A tyrosine on one of the target's strands was the most distinctive residue of this site, which also offered a patch of valine and isoleucine side chains, a glutamate and a cluster of lysines. The target was a DUF2187 domain-containing protein from Clostridioides, possibly a single domain of it, and the binder was an 88-residue helical minibinder.

Target sequence: MKEIYKIGDVVDYNYIKGNSVKAIIKKIEEEGVLIEILICNKKSEKILQEDRIVSYKEITPVKKSI

Starting binder: SEEELRQSRAFNIFTGDVLARRMRERIRRSKSKKKKKYRKRLLKRLKRLLKRYERLVKRGEDVDEAEDEFLDIQDAVIDALYDPANAD

Co-folded model of the target and the binder:
Amino acid sequence: MKEIYKIGDVVDYNYIKGNSVKAIIKKIEEEGVLIEILICNKKSEKILQEDRIVSYKEITPVKKSI
Amino acid sequence: SEEELRQSRAFNIFTGDVLARRMRERIRRSKSKKKKKYRKRLLKRLKRLLKRYERLVKRGEDVDEAEDEFLDIQDAVIDALYDPANAD
């Protein structure tokens, strides 16, 4: 949990092995990270916010395509 | 792109998982027997369609019809959770 993450960073949250979703860091703590995920029904366009406290083992930096 | 499509499908599954958890929590707090039974029926259908969708995605099979049905049940669950008309 080094200084590689900061509030506002977009990360990949690995909620299931091999599957990830984009999330935004809202709070950084010693034992974990509060992340925000916006979930959306693509057909109805309804949007919900899902906040989770997760361990640093469950997140990875987003790879840049630049 | 293939990666964008894979991530989109993973996102649909994640959304289904979140909705299932929130509906289970709402069922525990249901005051009306009628609404509790309705919510249980929605949850059962959501879980069934989630499993079917997830299986098709993992096998690389055509998901179009399953995805359409999965998004419909997600929408019904969202309404059951957040539309004031469905409050206890």
């Amino acid at each position: 949990m080094k200084e590689i993450y900061k509030i506002g960073d977009v990360v990949d949250y690995n909620y299931i092995k091999g599957n990830s979703v984009k999330a935004i860091i809202k709070k950084i703590e010693e034992e974990g990270v509060l992340i925000e995920i916006l979930i959306c029904n693509k057909k109805s366009e309804k949007i919900l916010q899902e906040d989770r406290i997760v361990s640093y083992k469950e997140i990875t930096p987003v790879k840049k395509s630049i | 792109s293939e990666e964008e499509l894979r991530q989109s499908r993973a996102f649909n599954i994640f959304t289904g998982d979140v909705l299932a958890r929130r509906m289970r929590e709402r069922i525990r707090r249901s005051k009306s027997k009628k609404k509790k039974k309705y919510r249980k029926r929605l949850l059962k259908r959501l879980k069934r369609l989630l499993k079917r969708y997830e299986r098709l995605v993992k096998r690389g099979e055509d998901v179009d019809e399953a995805e359409d049905e999965f998004l419909d049940i997600q929408d019904a669950v969202i309404d059951a959770l957040y539309d004031p008309a469905n409050a206890d």

All structures and binding effects here were computed, and none was tested experimentally. Each trial mutated the best design so far, which I call the template.

## Trial 1: positions 7, 10 and 14

The binder received glutamate in place of Gln7, serine in place of Ala10 and leucine in place of Phe14, all in helix 1. On the target, Gln7 had grazed Lys22, Ala10 had touched Asn19 and made a backbone hydrogen bond to Tyr15, and Phe14 had covered Tyr15, Val21, Ile37, Ile39 and Arg52.

I'd call the combination a predicted winner, and it became the template. Glu7 formed a salt bridge with the target's Lys22, despite lying near its Asp12. Ser10 stayed against the target's Asn19, and Leu14 kept its Tyr15, Val21 and Ile37. The new charge pair or the smaller hydrophobe may have helped, but their effects were not separated.

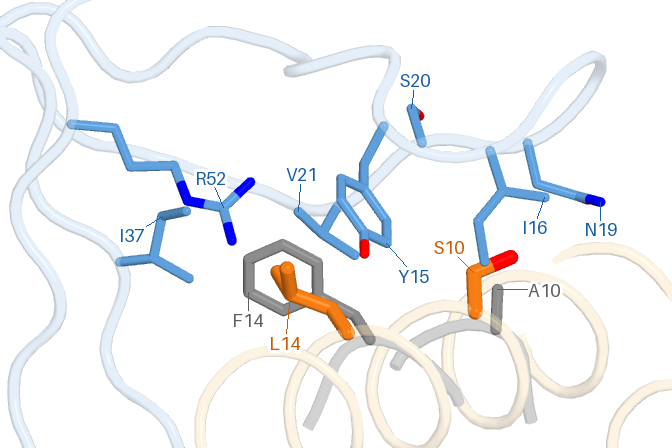
Leucine in place of Phe14 and serine in place of Ala10, with old side chains gray, new ones orange, and target residues including Tyr15, Asn19, Val21 and Ile37 blue. In every panel, a dashed line is a polar contact in that particular model; the text goes by what most predictions agree on, which may be fewer bonds.

## Trial 2: position 11

Next came glutamine in place of Phe11, a helix 1 residue that had rested on the target's Val21, Leu38, Ile39 and Cys40. Once it was in the sequence, predicted affinity was higher, and it was kept. Gln11 still touched Val21 and Cys40 and hydrogen-bonded to the Leu38 backbone, while the binder's Thr15 gained a hydrogen bond to the Cys40 backbone. This stretch of exposed target backbone probably suited a polar partner better than a ring.

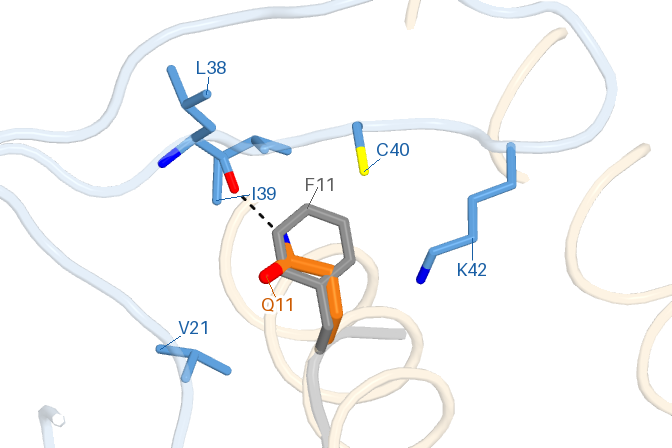
Glutamine in place of Phe11, with the target's Val21, Leu38, Ile39 and Cys40.

## Trial 3: position 14

This trial put proline in place of Leu14, which had nestled among the target's Tyr15, Val21 and Ile37 and hydrogen-bonded through its backbone to Tyr15. In this variant, modeled binding was far weaker than in the template, so leucine stayed. No reliable bound arrangement emerged. Proline lacks a backbone NH and probably distorted helix 1.

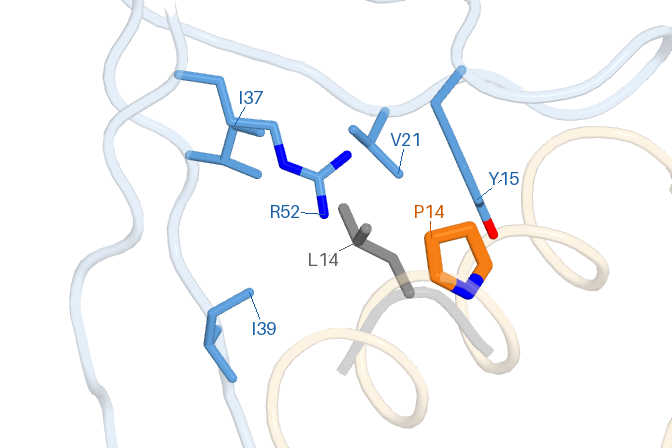
Proline in place of Leu14, laid onto the earlier design's pose, with the target's Tyr15, Val21 and Ile37.

## Trial 4: position 79

In helix 3, alanine went in place of Asp79, a salt-bridge partner of the target's Lys46. I'd call it a predicted loser, and it was dropped. Ala79 made no lasting contact, and the binder's Asp75 stopped packing against Lys46. The missing charge pair was the likely cost.

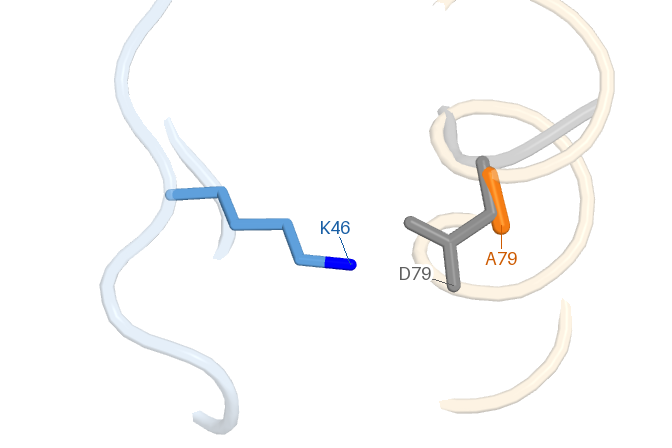
Alanine in place of Asp79, with the target's Lys46.

## Trial 5: positions 14, 39 and 70

This variant combined alanine in place of Leu14, phenylalanine in place of Arg39 (helix 2) and leucine in place of Phe70 (helix 3). Only Leu14 had consistently touched the target, at Tyr15, Val21 and Ile37. With all three in the sequence, predicted affinity was far lower, and none was kept. The binder could not be placed with confidence. Alanine may have been too small for the patch, though the other mutations could also have disturbed the fold.

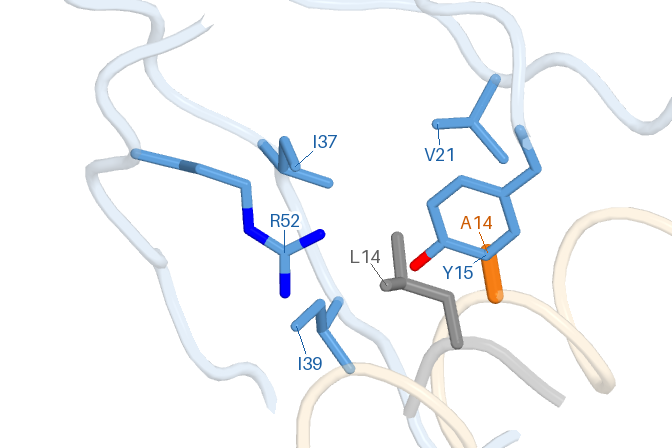
Alanine in place of Leu14, with the target's Tyr15, Val21 and Ile37.

## Trial 6: position 68

Glutamine was tried in place of Asp68, which had made a salt bridge from helix 3 to the target's Lys43. The variant was predicted to bind about as strongly as the template, which was retained. Gln68 hydrogen-bonded to the same lysine, apparently an adequate substitute.

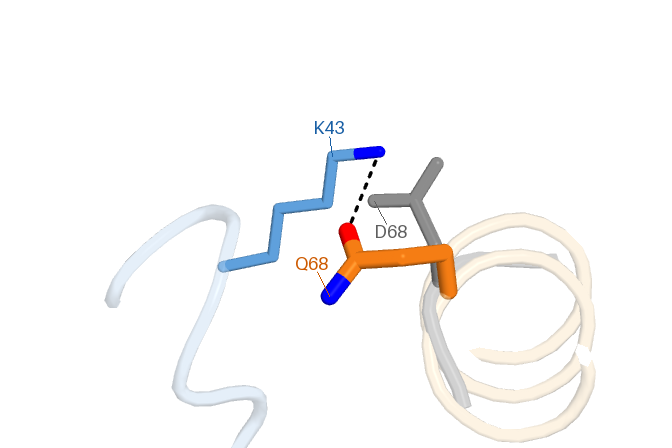
Glutamine in place of Asp68, with the target's Lys43.

## Trial 7: position 22

Glutamate went in place of Arg22 in helix 1. The arginine had paired with the target's Glu50 and hydrogen-bonded to its Gln49 backbone. I'd call this a predicted loser by a wide margin, and arginine stayed. Glu22 sat close to Glu50, and the binder's Ser10 lost a hydrogen bond to the target's Asn19. Turning attraction into repulsion most likely did the damage.

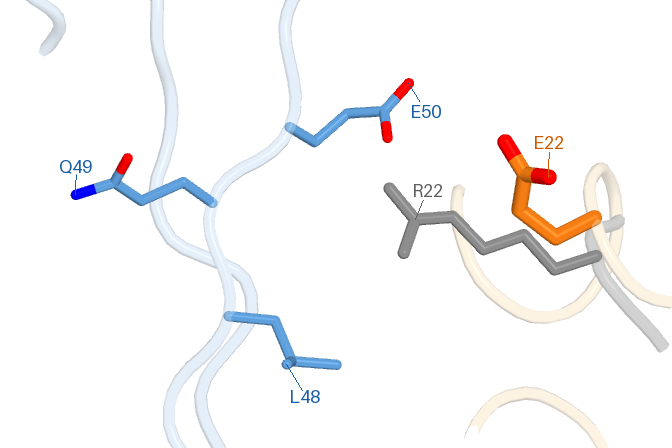
Glutamate in place of Arg22, with the target's Leu48, Gln49 and Glu50.

## Trial 8: position 17

Helix 1 received tyrosine in place of Asp17, which had only brushed the target's Tyr15. Once it was in, computed affinity was higher, and this became the template. Tyr17 lay against the target's Ile16. The binder's Ser10 also gained a hydrogen bond to the target's Tyr15, its Ile13 met that same ring, and its Leu19 reached the target's Ile39. The aromatic side chain probably widened the hydrophobic footprint and helped seat the helix.

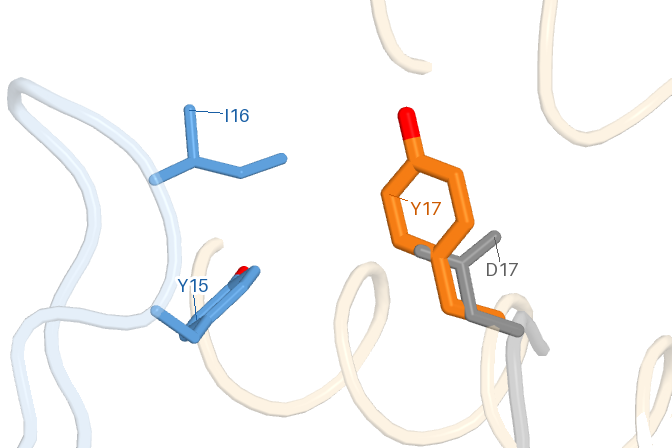
Tyrosine in place of Asp17, with the target's Tyr15 and Ile16.

## Trial 9: position 11

Here tryptophan went in place of Gln11, which had touched the target's Val21 and Cys40 and hydrogen-bonded to its Leu38 backbone. In this variant, modeled binding was weaker than in the template, so glutamine remained. Trp11 kept that hydrogen bond and spread across the target's Val21, Lys22, Leu38 and Ile39. However, the binder's Thr15 lost its bond to Cys40, and its Leu19 left Ile39. My guess is that the bulky ring compromised the fit of the helix.

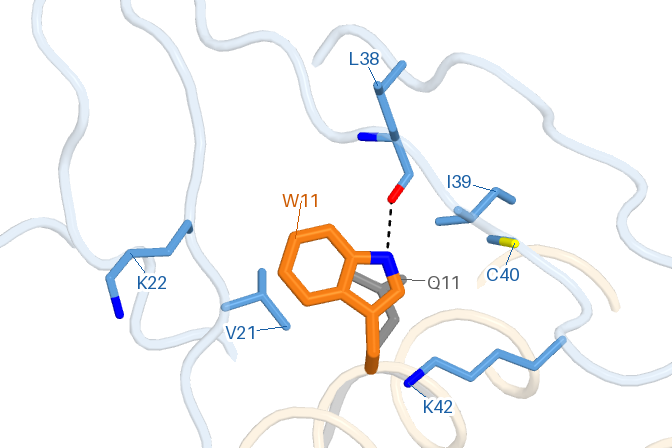
Tryptophan in place of Gln11, with the target's Val21, Lys22, Leu38, Ile39 and Cys40.

## Trial 10: position 72

Isoleucine was put in place of Asp72, another helix 3 salt-bridge partner of the target's Lys43. I'd call it neutral for predicted binding, and it was not adopted. Ile72 leaned on the lysine, while the binder's Leu19 lost touch with the target's Ile39. With the binder's Asp68 still present, one acid may have been enough for Lys43.

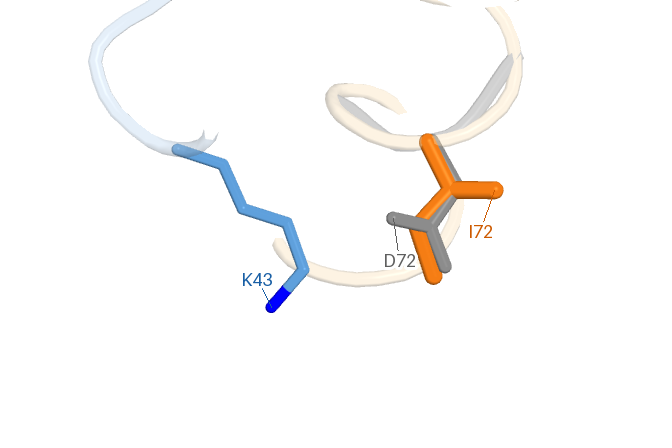
Isoleucine in place of Asp72, with the target's Lys43.

## Trial 11: positions 14, 15 and 17

Helix 1 took arginine in place of Leu14, phenylalanine in place of Thr15 and glutamine in place of Tyr17. On the target, Leu14 had contacted Tyr15, Val21 and Ile37, Thr15 had met Ile39 and the Cys40 backbone, and Tyr17 had covered Ile16. Once these were in, expected affinity was far lower, and the template stood. There was no trustworthy complex to inspect. Charge on a hydrophobic patch, crowding and the loss of the tyrosine ring were all plausible causes.

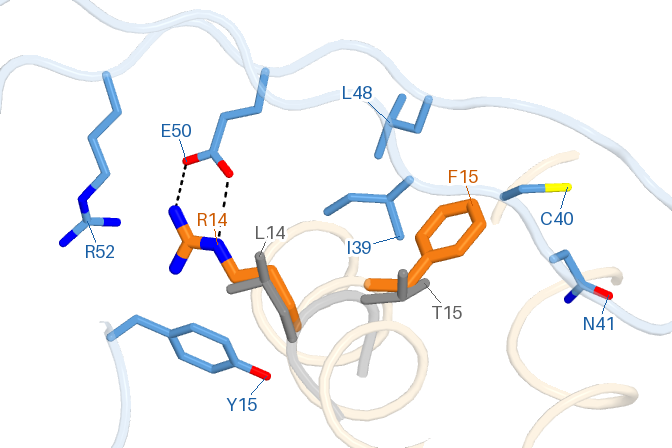
Arginine in place of Leu14 and phenylalanine in place of Thr15, with target residues including Tyr15, Ile39 and Cys40.

## Trial 12: position 79

This time glutamate went in place of Asp79, the acid paired with the target's Lys46. In this variant, predicted binding was about as strong as in the template, so aspartate stayed. Glu79 preserved the salt bridge, although the binder's Asp75 lost its packing against Lys46, just as with alanine. That comparison suggested that charge mattered here more than length.

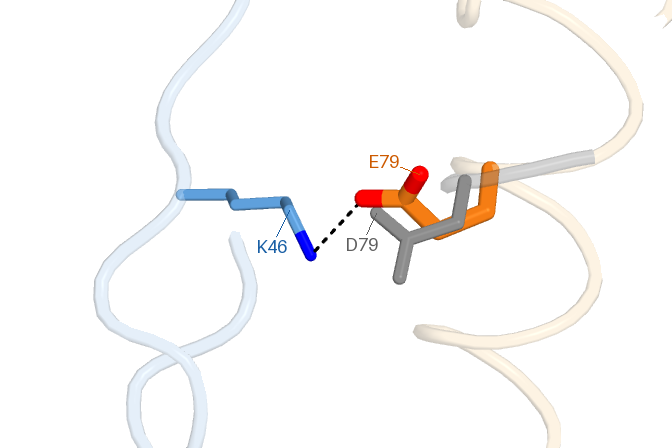
Glutamate in place of Asp79, with the target's Lys46.

## Trial 13: position 19

Aspartate was tried in place of Leu19, which had reached from helix 1 to the target's Ile39. I'd call it a loser for modeled binding, and it was discarded. Asp19 hardly reached Ile39, although the binder's Leu14 and Gln74 picked up the target's Tyr13 and Asn41, respectively. Since trial 10 had shed the Leu19 contact without a clear cost, the penalty may have come from putting a charge beside a hydrophobic surface.

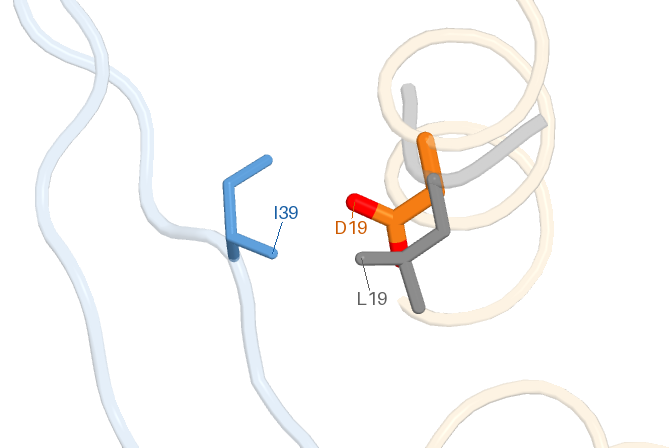
Aspartate in place of Leu19, with the target's Ile39.

## Trial 14: position 54

In helix 2, glutamine went in place of Glu54, which had just skimmed the target's Ile16. With it in the sequence, predicted affinity was essentially unchanged, and so the template was kept. Gln54 remained equally peripheral, probably the reason its charge mattered little. New contacts from the binder's Leu14 and Ile78 to the target's Tyr13 and Ile39, respectively, brought no evident benefit.

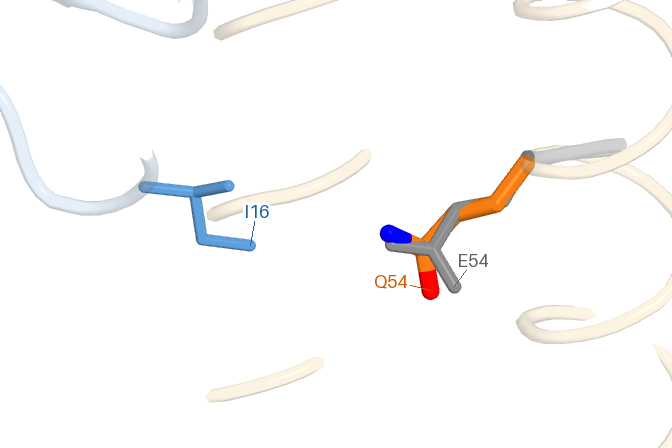
Glutamine in place of Glu54, with the target's Ile16.

## Trial 15: position 15

Valine was put in place of Thr15, which had touched the target's Ile39 and hydrogen-bonded to its Cys40 backbone. The variant's computed binding roughly matched the template's, and threonine stayed. Val15 held Ile39 without the hydrogen bond. The binder's Gln11 traded the target's Cys40 for a hydrogen bond to Lys42, its Leu19 moved from the target's Ile39 to Leu48, and its Leu71 stopped packing against the target's Asn41. Valine's similar shape apparently sufficed, perhaps helped by those rearrangements.

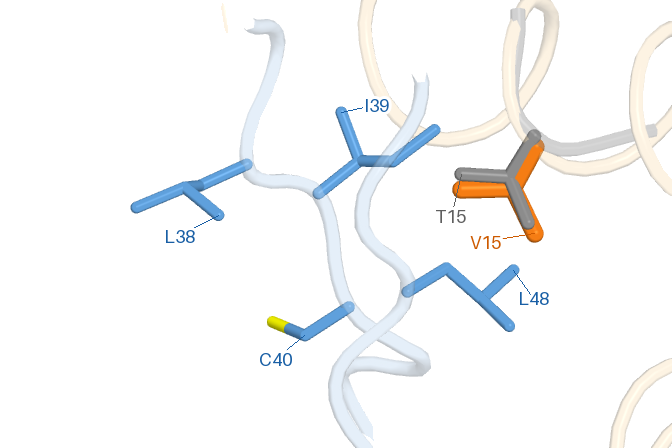
Valine in place of Thr15, with the target's Leu38, Ile39, Cys40 and Leu48.

## Trial 16: positions 14, 19 and 22

This trial combined isoleucine in place of Leu14, glutamine in place of Leu19 and methionine in place of Arg22. The originals had engaged the target's Tyr15 patch, Ile39 and Glu50, respectively. I'd call the set a heavy predicted loser, and it was dropped.

The binder shifted on the target, bringing Ile14 against Tyr15, Asn19, Ser20 and Val21, Gln19 against Leu48, and Met22 against Leu48 and Glu50. Salt bridges to the target's Glu50 and Lys22 vanished, as did the hydrogen bonds from the binder's Ser10 to Tyr15. New hydrogen bonds to the target's Lys42 evidently did not compensate. No single mutation could be blamed.

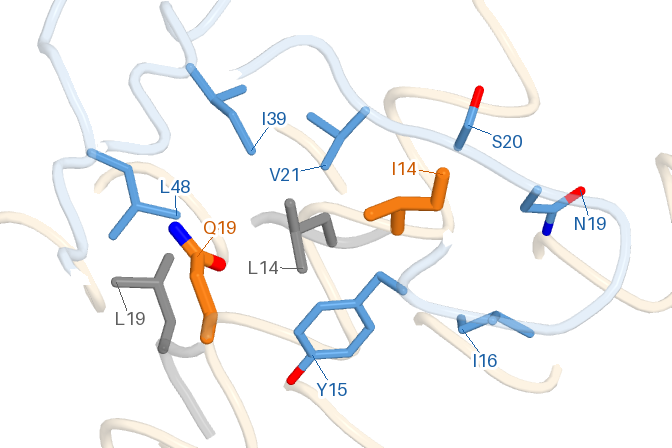
Isoleucine in place of Leu14 and glutamine in place of Leu19, with target residues including Tyr15, Val21, Ile39 and Leu48.

## Trial 17: position 8

Early in helix 1, asparagine went in place of Ser8, which had made only glancing contact with the target's Lys42. Once it was in, expected affinity was about the same, and serine was retained. Asn8 hydrogen-bonded to Lys42, but such a bond may have gained little over the lysine's contact with water.

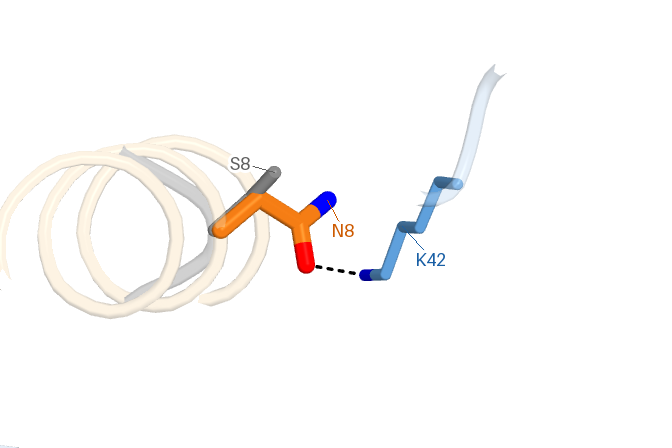
Asparagine in place of Ser8, with the target's Lys42.

## Trial 18: position 21

Isoleucine was tried in place of Arg21, a helix 1 residue that had paired with the target's Glu50 while lying near its Arg52. In this variant, predicted binding was weaker than in the template, so arginine stayed. Ile21 had no persistent target contact. The salt bridge had probably been worth more than any repulsion from Arg52 cost.

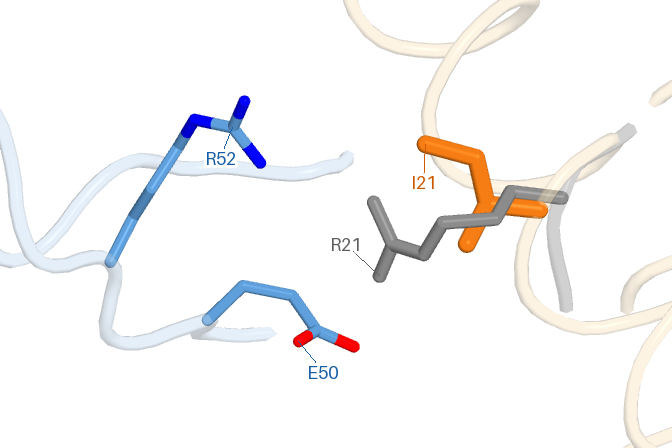
Isoleucine in place of Arg21, with the target's Glu50 and Arg52.

## The resulting design

The best design was the template from trial 8, predicted to bind far better than the start. It carried glutamate in place of Gln7, serine in place of Ala10, glutamine in place of Phe11, leucine in place of Phe14 and tyrosine in place of Asp17.

Final binder: SEEELRESRSQNILTGYVLARRMRERIRRSKSKKKKKYRKRLLKRLKRLLKRYERLVKRGEDVDEAEDEFLDIQDAVIDALYDPANAD

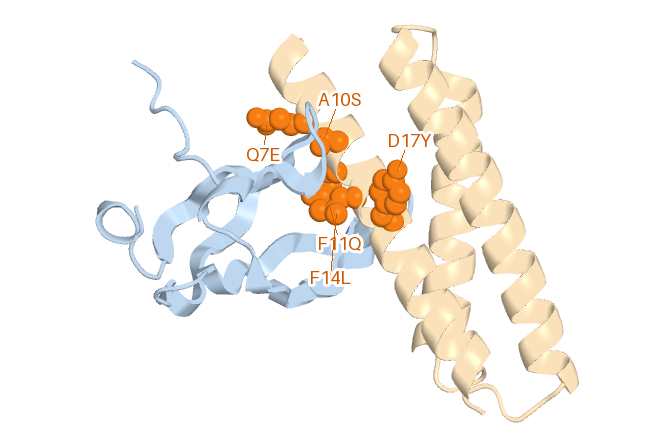
The whole final complex, with the target pale blue, the binder pale orange and side chains that differ from the start as orange spheres.

## What this target wanted

The predictions favored a helix 1 that laid Leu14 on the target's Tyr15, Val21 and Ile37, Tyr17 on its Ile16, and Leu19 near its Ile39. At binder position 11, a glutamine that reached the target's backbone beat both aromatics, while position 15 accepted threonine or valine. Glu7 and Ser10 arrived together with Leu14, so their individual value remained open.

Around that center, the models favored complementary charge: arginines at binder positions 21 and 22 for the target's Glu50, and either acid at 79 for its Lys46. Binder positions 8, 54, 68 and 72 each tolerated the single mutation tried.

The choices to avoid, by these predictions, were proline at 14, an acid at 19 or 22, a large ring at 11, and removing the charge at 21 or 79. Every variant that replaced Leu14 was predicted to be far worse, although most carried other mutations too.